# Fitting a minibinder to the edge of a thioesterase

Our surface is an exposed β-strand on a bacterial 4-hydroxybenzoyl-CoA thioesterase. On one side of it lies the enzyme's largely nonpolar N-terminal loop, and on the other a short helix and loop bearing acidic side chains.

Here is the target: MWEGTLPPCMIYDHLFRVRYAETDQMGVAHHAVYLVWFEMARVEWIRALGFPWGDIEASGYAQAVHQTHLNYRRPARFDQLLVMRVALVEMRGPRMRFGYRLHDAADFDQHSDDAETLSFGSIELVWVTRDGRPTRLPKDHPANTMFASMPAHPDWDA

And here is the 65-residue minibinder we start from: SPPQHQLSVVRVKRNEDGELVLRFNGQDFVIKPEMNPYFELDDFYMAVLENHGDGTYTLLAVKPR

In silico complex, binder last:
């Protein structure tokens, strides 16, 4: 069995279900909750790689959102099971950009590369100190070593 | 260049021969006994796949999500 250490991965899939609180009276997800879903996918990916976000923050570094890009093609609805795909687009200095693609889990399981994309987007984040000043992770910070080893997917930029 | 790994959500099922399989990219992969874990059928799991860069993949592990 392969355990103990996960190698850096190129794409991470985050499975989740749309909640009542996220929808309007017609059961359609509000456009702003997609940003929450993007964040959840990224945070859970980095946790799976061994770096819970709370531990990175305890070391004195956080990320602030600098830019978001979202494209909506099909609605997401209450109780729908979804897969959010996340990949690193680029890491440059204090900035990291992630790309996101959202799929219905049933369609995704059946057509993983050709599954209909319900929505897609990207988020650029900036490393900051506790007082909000732009910074970068030190080169010897373990999370920086992990991020630096991730494959980049510039074709996922939105 | 080193192999590229991918963490993908998959559903585990049984094929006609009774083997545990998962589907990724339209293709079924047999889950080997040494990849154990204990599975609930029709639940979702995390597959660790090696991407060879030519459209082919090797299943390395299956883990709880």
């Amino acid at each position: 069995m392969w355990e103990g250490t996960l190698p850096p991965c190129m794409i991470y899939d985050h499975l989740f279900r749309v909640r009542y609180a996220e929808t309007d009276q017609m059961g359609v997800a509000h456009h702003a909750v997609y940003l929450v879903w993007f964040e959840m996918a990224r945070v859970e990916w980095i946790r799976a790689l061994g770096f819970p976000w709370g531990d990175i923050e305890a070391s004195g570094y956080a990320q602030a959102v600098h830019q978001t890009h979202l494209n909506y093609r099909r609605p997401a609805r209450f109780d729908q099971l979804l897969v959010m795909r996340v990949a690193l687009v680029e890491m440059r200095g204090p900035r990291m950009r992630f790309g996101y693609r959202l799929h219905d889990a049933a369609d995704f399981d059946q057509h993983s590369d050709d599954a209909e994309t319900l929505s897609f987007g990207s988020i650029e984040l900036v490393w900051v100190t506790r007082d909000g000043r732009p910074t970068r992770l030190p080169k010897d910070h373990p999370a920086n070593t992990m991020f630096a080893s991730m494959p980049a997917h510039p074709d996922w930029d939105a | 260049s080193p192999p590229q790994h991918q963490l993908s959500v998959v559903r585990v099922k049984r094929n006609e021969d009774g083997e545990l399989v998962l589907r990724f990219n339209g293709q079924d992969f047999v889950i080997k006994p040494e990849m154990n874990p204990y599975f609930e059928l029709d639940d979702f799991y995390m597959a660790v796949l090696e991407n060879h860069g030519d459209g082919t993949y090797t299943l390395l592990a299956v883990k709880p999500r």

All structures here are computed, and every effect on binding is a judgement drawn from a modelled interface, with nothing measured. Each step mutates the best design so far, which we call the template, and is compared with it.

## The paired strands and their surroundings

We begin with L7→K in the binder's first strand, and predicted affinity is lower. The leucine rests against target C9 and Y12, while its backbone hydrogen-bonds to target I11 and D13, pairing the strands. The lysine variant cannot be placed reliably, so we can only infer that a charge is unwelcome in this nonpolar spot. Leucine stays.

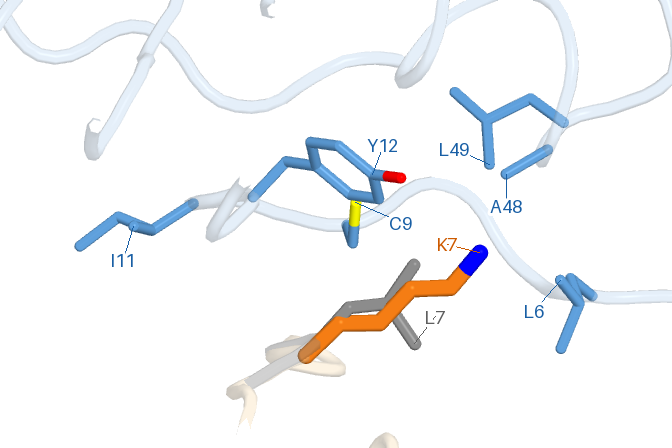
L7→K, laid onto the template's pose, with the old side chain gray, the new one orange and target residues including L6, C9, I11 and Y12 blue. The close-ups each come from a single predicted structure, whose polar contacts are dashed; the discussion ignores those that don't recur across predictions.

Next come Q4→Y and D42→N, which together raise predicted affinity. In the first strand, tyrosine meets target M10 and P151 just as glutamine did, and its ring may suit those nonpolar neighbours better. Position 42, in the fourth strand, has no lasting contact either way, and binder N51 loses touch with target M10. We cannot divide the credit, and both mutations enter the template.

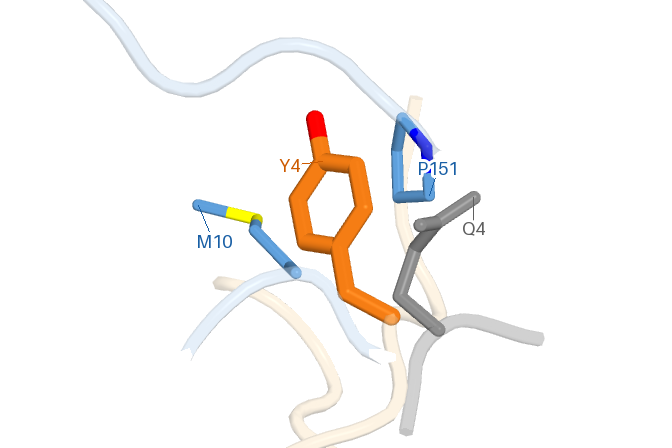
Q4→Y beside target M10 and P151.

With Y4→W, N25→L and A61→E, predicted affinity drops. In the template, Y4 lies against target M10 and P151, the loop residue N25 grazes target Q110, H111 and S112, and A61 in the fifth strand has no steady partner. The variant has no dependable pose to tell us whether added bulk, a lost polar group or a new charge is responsible. We keep none of them.

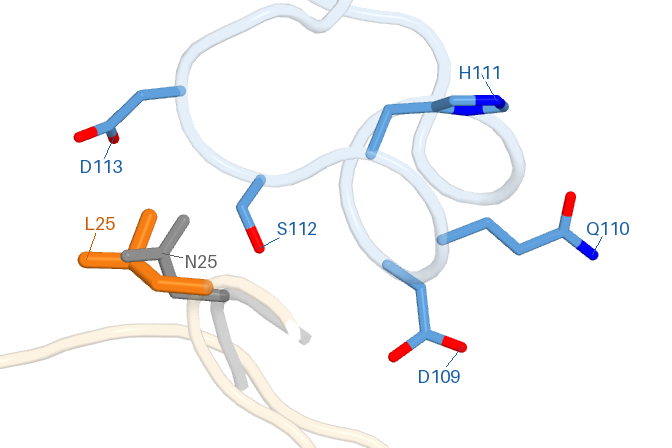
N25→L beside the target stretch from D109 to D113.

Now take V48→K, in the fourth strand: predicted affinity is much higher. Valine touched target P7, whereas lysine lies against target W2, and a long chain with a positive tip can sit well on a tryptophan ring. The change also reaches further. Binder N25 and G26 gain hydrogen bonds to the backbone of target S112 and D109, respectively, while binder H5, K63 and R65 give up some packing. The benefit may therefore come from the whole binder settling differently. K48 joins the template.

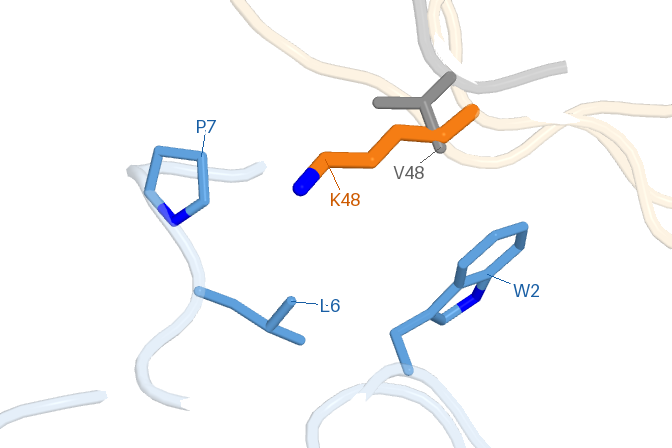
V48→K with target W2, L6 and P7.

Y38→R, in the binder's helix, leaves predicted affinity about the same. Neither side chain holds a contact with the target, which probably explains the indifference, although binder L7 does pick up target L6. The template keeps its tyrosine.

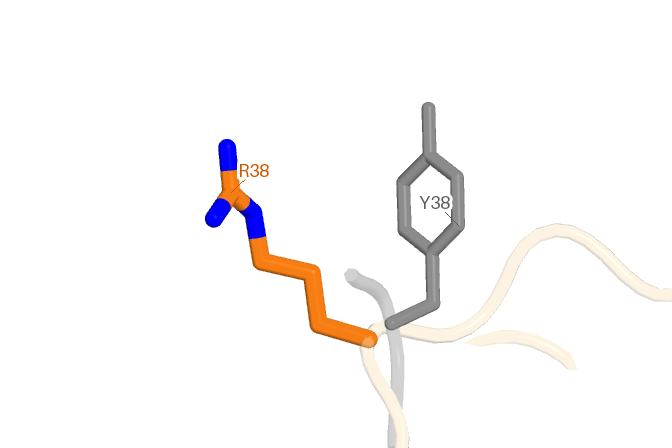
Y38→R, with no target residue near enough to be drawn.

The next step combines H5→L, Q6→L and N36→E, and predicted affinity rises. In the first strand, L5 packs against target C9 where histidine met P7, keeping the backbone bond to target M10 but losing the one to P8. Binder L6 takes over glutamine's contact with target I11, plausibly a better match of nonpolar surfaces. Binder Y4 now reaches I11 too, while binder L7 and M46 let go of target C9 and Y12. Position 36, in the helix, stays out of the interface. All three mutations go forward, with their separate contributions unknown.

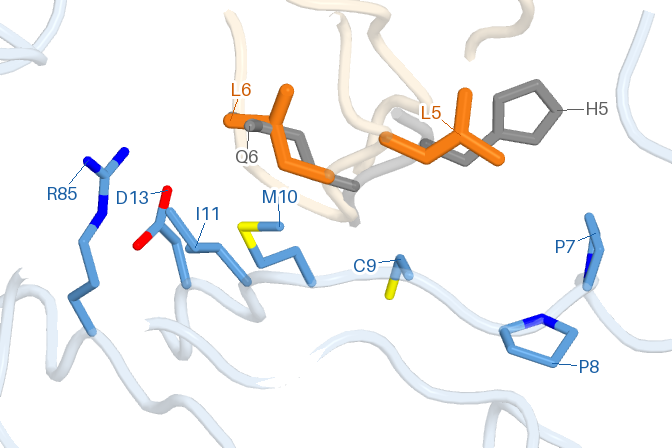
H5→L and Q6→L along target P7 to I11, with D13 and R85 nearby.

## Across the binder's sheet

For F24→P with N51→F, predicted affinity is far lower. F24, in the second strand, leaned on target S112, and N51, in the fourth, brushed target D113. Neither replacement keeps a contact, and binder V9 shifts from target F108 to D13 and L15. Proline lacks the backbone NH that strands use for pairing, so it may distort the sheet, but this step does not isolate it. Both mutations are dropped.

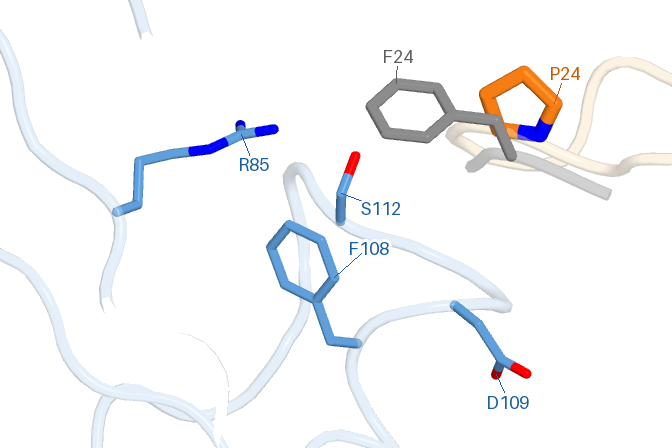
F24→P among target R85, F108, D109 and S112.

Y4→R, K13→V and Y57→E together bring a large fall in predicted affinity. R4 keeps target M10 but loses I11, and V13 gives up the first strand lysine's faint contact with target D109. In the fifth strand, Y57 packed against target D113 and hydrogen-bonded to it, whereas glutamate puts a negative charge beside that aspartate. Binder N25 also loses bonds to target S112 and D113. Repulsion is a likely contributor, though the other mutations may share the blame. The template stands.

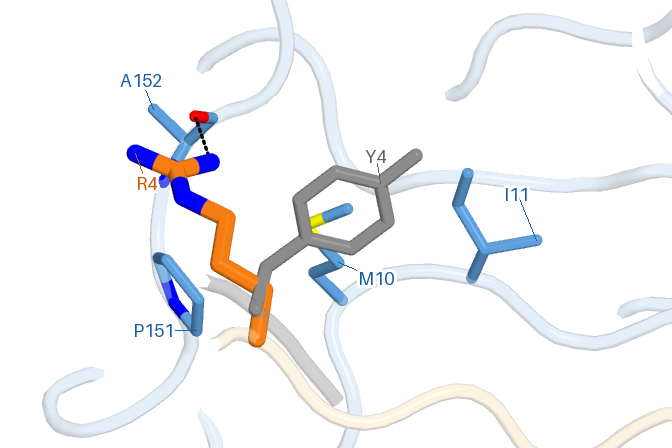
Y4→R near target M10, I11, P151 and A152.

On its own, binder L6→F lowers predicted affinity. The ring still lies on target I11, and binder L7 and M46 regain target C9 and Y12, but binder Y57 loses its packing against target D113. These contacts offer no clear explanation. We stay with leucine.

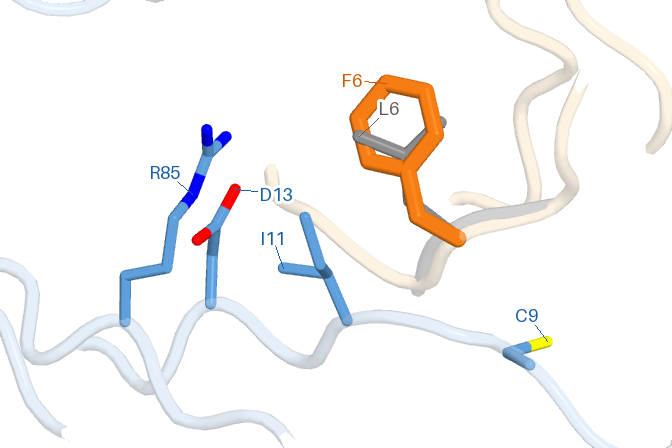
Binder L6→F with target C9, I11, D13 and R85.

After L5→Y, F24→Y and V30→I, predicted affinity is essentially unchanged. Y5 keeps leucine's contacts and adds target P7. Y24 stays against target S112 and adds a hydrogen bond to target R85. Position 30, in the third strand, has no steady contact before or after, and binder Y57 again loses packing on target D113. Extra contacts evidently need not improve a prediction, and the template remains as it was.

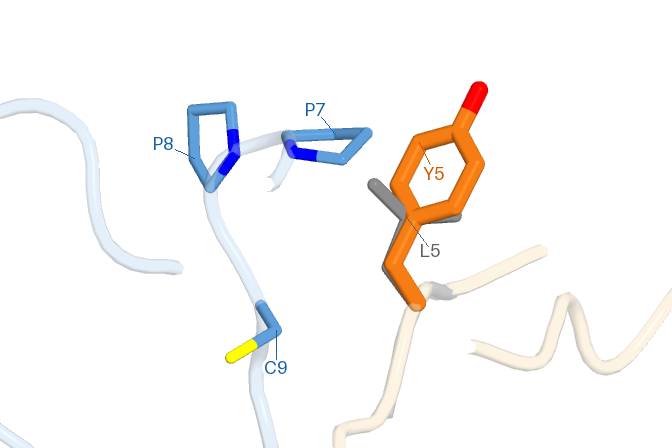
L5→Y beside target P7, P8 and C9.

F44→E, in the fourth strand, sends predicted affinity sharply lower. Phenylalanine covers a hydrophobic patch made of target L15, L81 and A105, and glutamate reaches only L15. Binder V9, R11 and R23 also lose contacts around the target's short helix, though a few others form. We can infer that this patch prefers a broad nonpolar face to a carboxylate, which is costly to take out of water. F44 is retained.

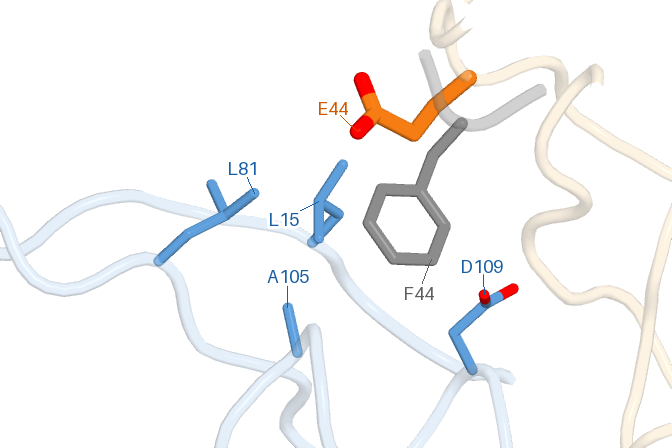
F44→E facing target L15, L81, A105 and D109.

## Around the target's short helix and D13

When we make K13→L and G26→L, predicted affinity is much lower. K13 only skims target D109, but G26, in a binder loop, forms backbone hydrogen bonds with target D109 and Q110. Glycine can adopt backbone angles that leucine finds difficult, so the loop may lose its shape. That remains a guess, given paired mutations and no trustworthy pose, and we carry neither forward.

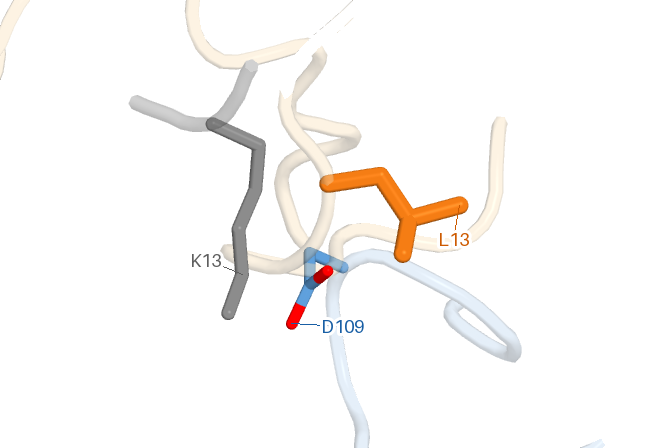
K13→L, laid onto the template's pose, near target D109.

Back in the first strand, V9→S causes a steep drop in predicted affinity. Valine sits against the ring of target F108, and the serine variant has no reliable placement. Serine is smaller, polar and less inclined to form strands, so it may weaken both the packing and the strand itself. Valine stays.

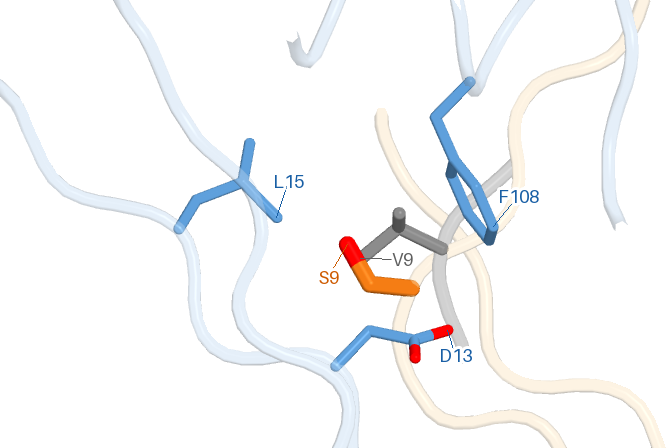
V9→S with target D13, L15 and F108.

In the second strand, R23→N gives lower predicted affinity. Arginine lies along target D109, which the shorter, neutral asparagine hardly reaches. The neighbours rearrange: some contacts appear, but binder R11, N25 and G26 lose hydrogen bonds to target A106, S112 and D109, respectively. Length and positive charge both plausibly help beside this aspartate, and the template keeps R23.

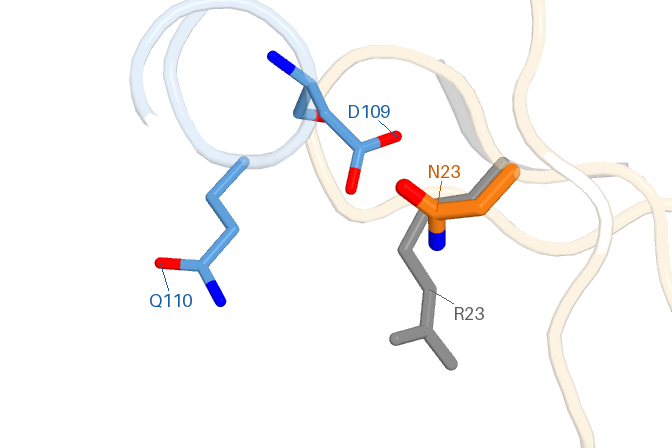
R23→N beside target D109 and Q110.

Pair R11→I with R23→F, and predicted affinity is far lower. R11, in the first strand, forms a salt bridge with target D109 and a hydrogen bond to the backbone of target A106, while R23 also rests on D109. The variant's pose is uncertain, but nonpolar side chains could supply neither that bond nor the complementary charge. We cannot say how much each mutation costs, and both are set aside.

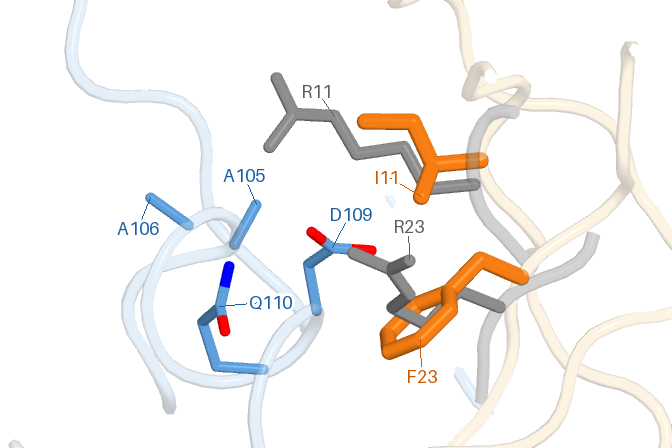
R11→I and R23→F with target A105, A106, D109 and Q110.

With S8→N, predicted affinity falls a long way. This first-strand serine fits against target D13 and hydrogen-bonds to it. Asparagine can form hydrogen bonds too, so its greater size may be the trouble, though there is no dependable pose in which to check. Serine remains.

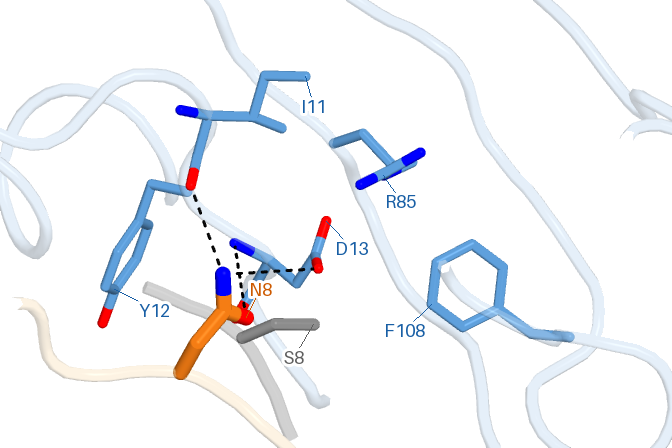
S8→N among target I11, Y12, D13, R85 and F108.

R23→D makes predicted affinity much lower. Where arginine lay against target D109, one carboxylate now faces another. Binder V9, R11 and F24 lose contacts with target F108, A106 and S112, despite gains at binder N25 and F44. Neutral asparagine was a plain loss here and aspartate is a large one, which suggests that charge matters at this position. Arginine stays.

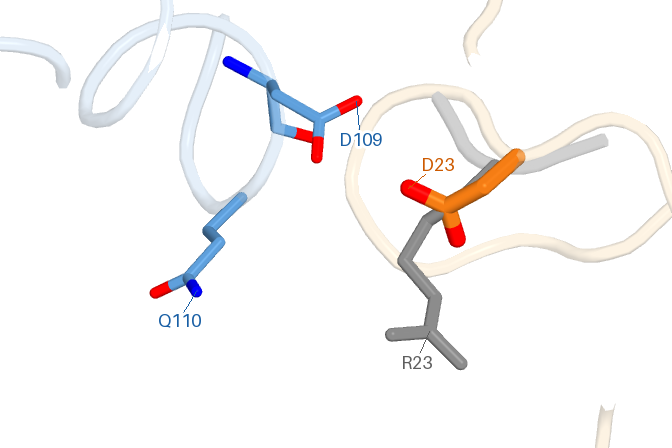
R23→D next to target D109 and Q110.

## The interface as a whole

The best design carries Q4→Y, H5→L, Q6→L, N36→E, D42→N and V48→K, and its predicted affinity is far higher than that of the start.

Its sequence is: SPPYLLLSVVRVKRNEDGELVLRFNGQDFVIKPEMEPYFELNDFYMAKLENHGDGTYTLLAVKPR

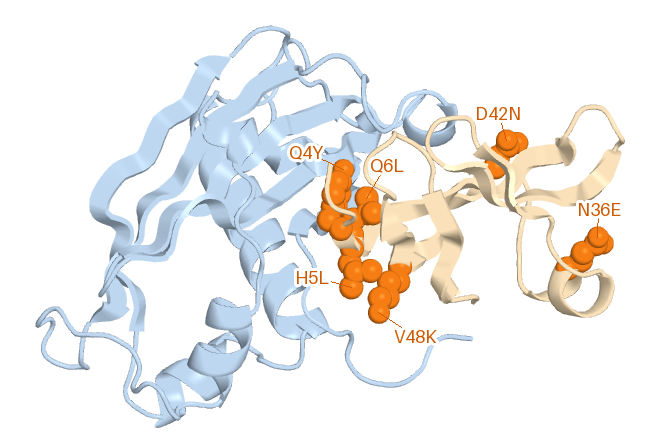
The final complex, with the target pale blue, the binder pale orange and the side chains that differ from the start as orange spheres.

So what does this target want? The predictions favor a binder strand whose backbone pairs with target M10, I11 and D13. Along that strand, they favor mostly nonpolar side chains: tyrosine at 4 and leucine or tyrosine at 5, though these were only tested in combinations, then leucine at 6 and 7, a small serine at 8 for target D13, and valine at 9 for target F108.

On the binder's sheet, they favor a large hydrophobic residue at 44 over target L15, L81 and A105. They also strongly prefer lysine to valine at 48, although in the final model it is binder L7, M46, A61 and K63 that hold target W2. Facing the target's acidic stretch from D109 to D113, they favor arginines at binder 11 and 23 and, on less direct evidence, an aromatic ring at 24, the hydrogen-bonding N25 and G26 loop, and tyrosine at 57.

They weigh against acidic side chains near target D109 or D113, charges in place of binder L7 or F44, extra bulk at binder 6 or 8, and probably anything that disturbs the backbone from binder 24 to 26.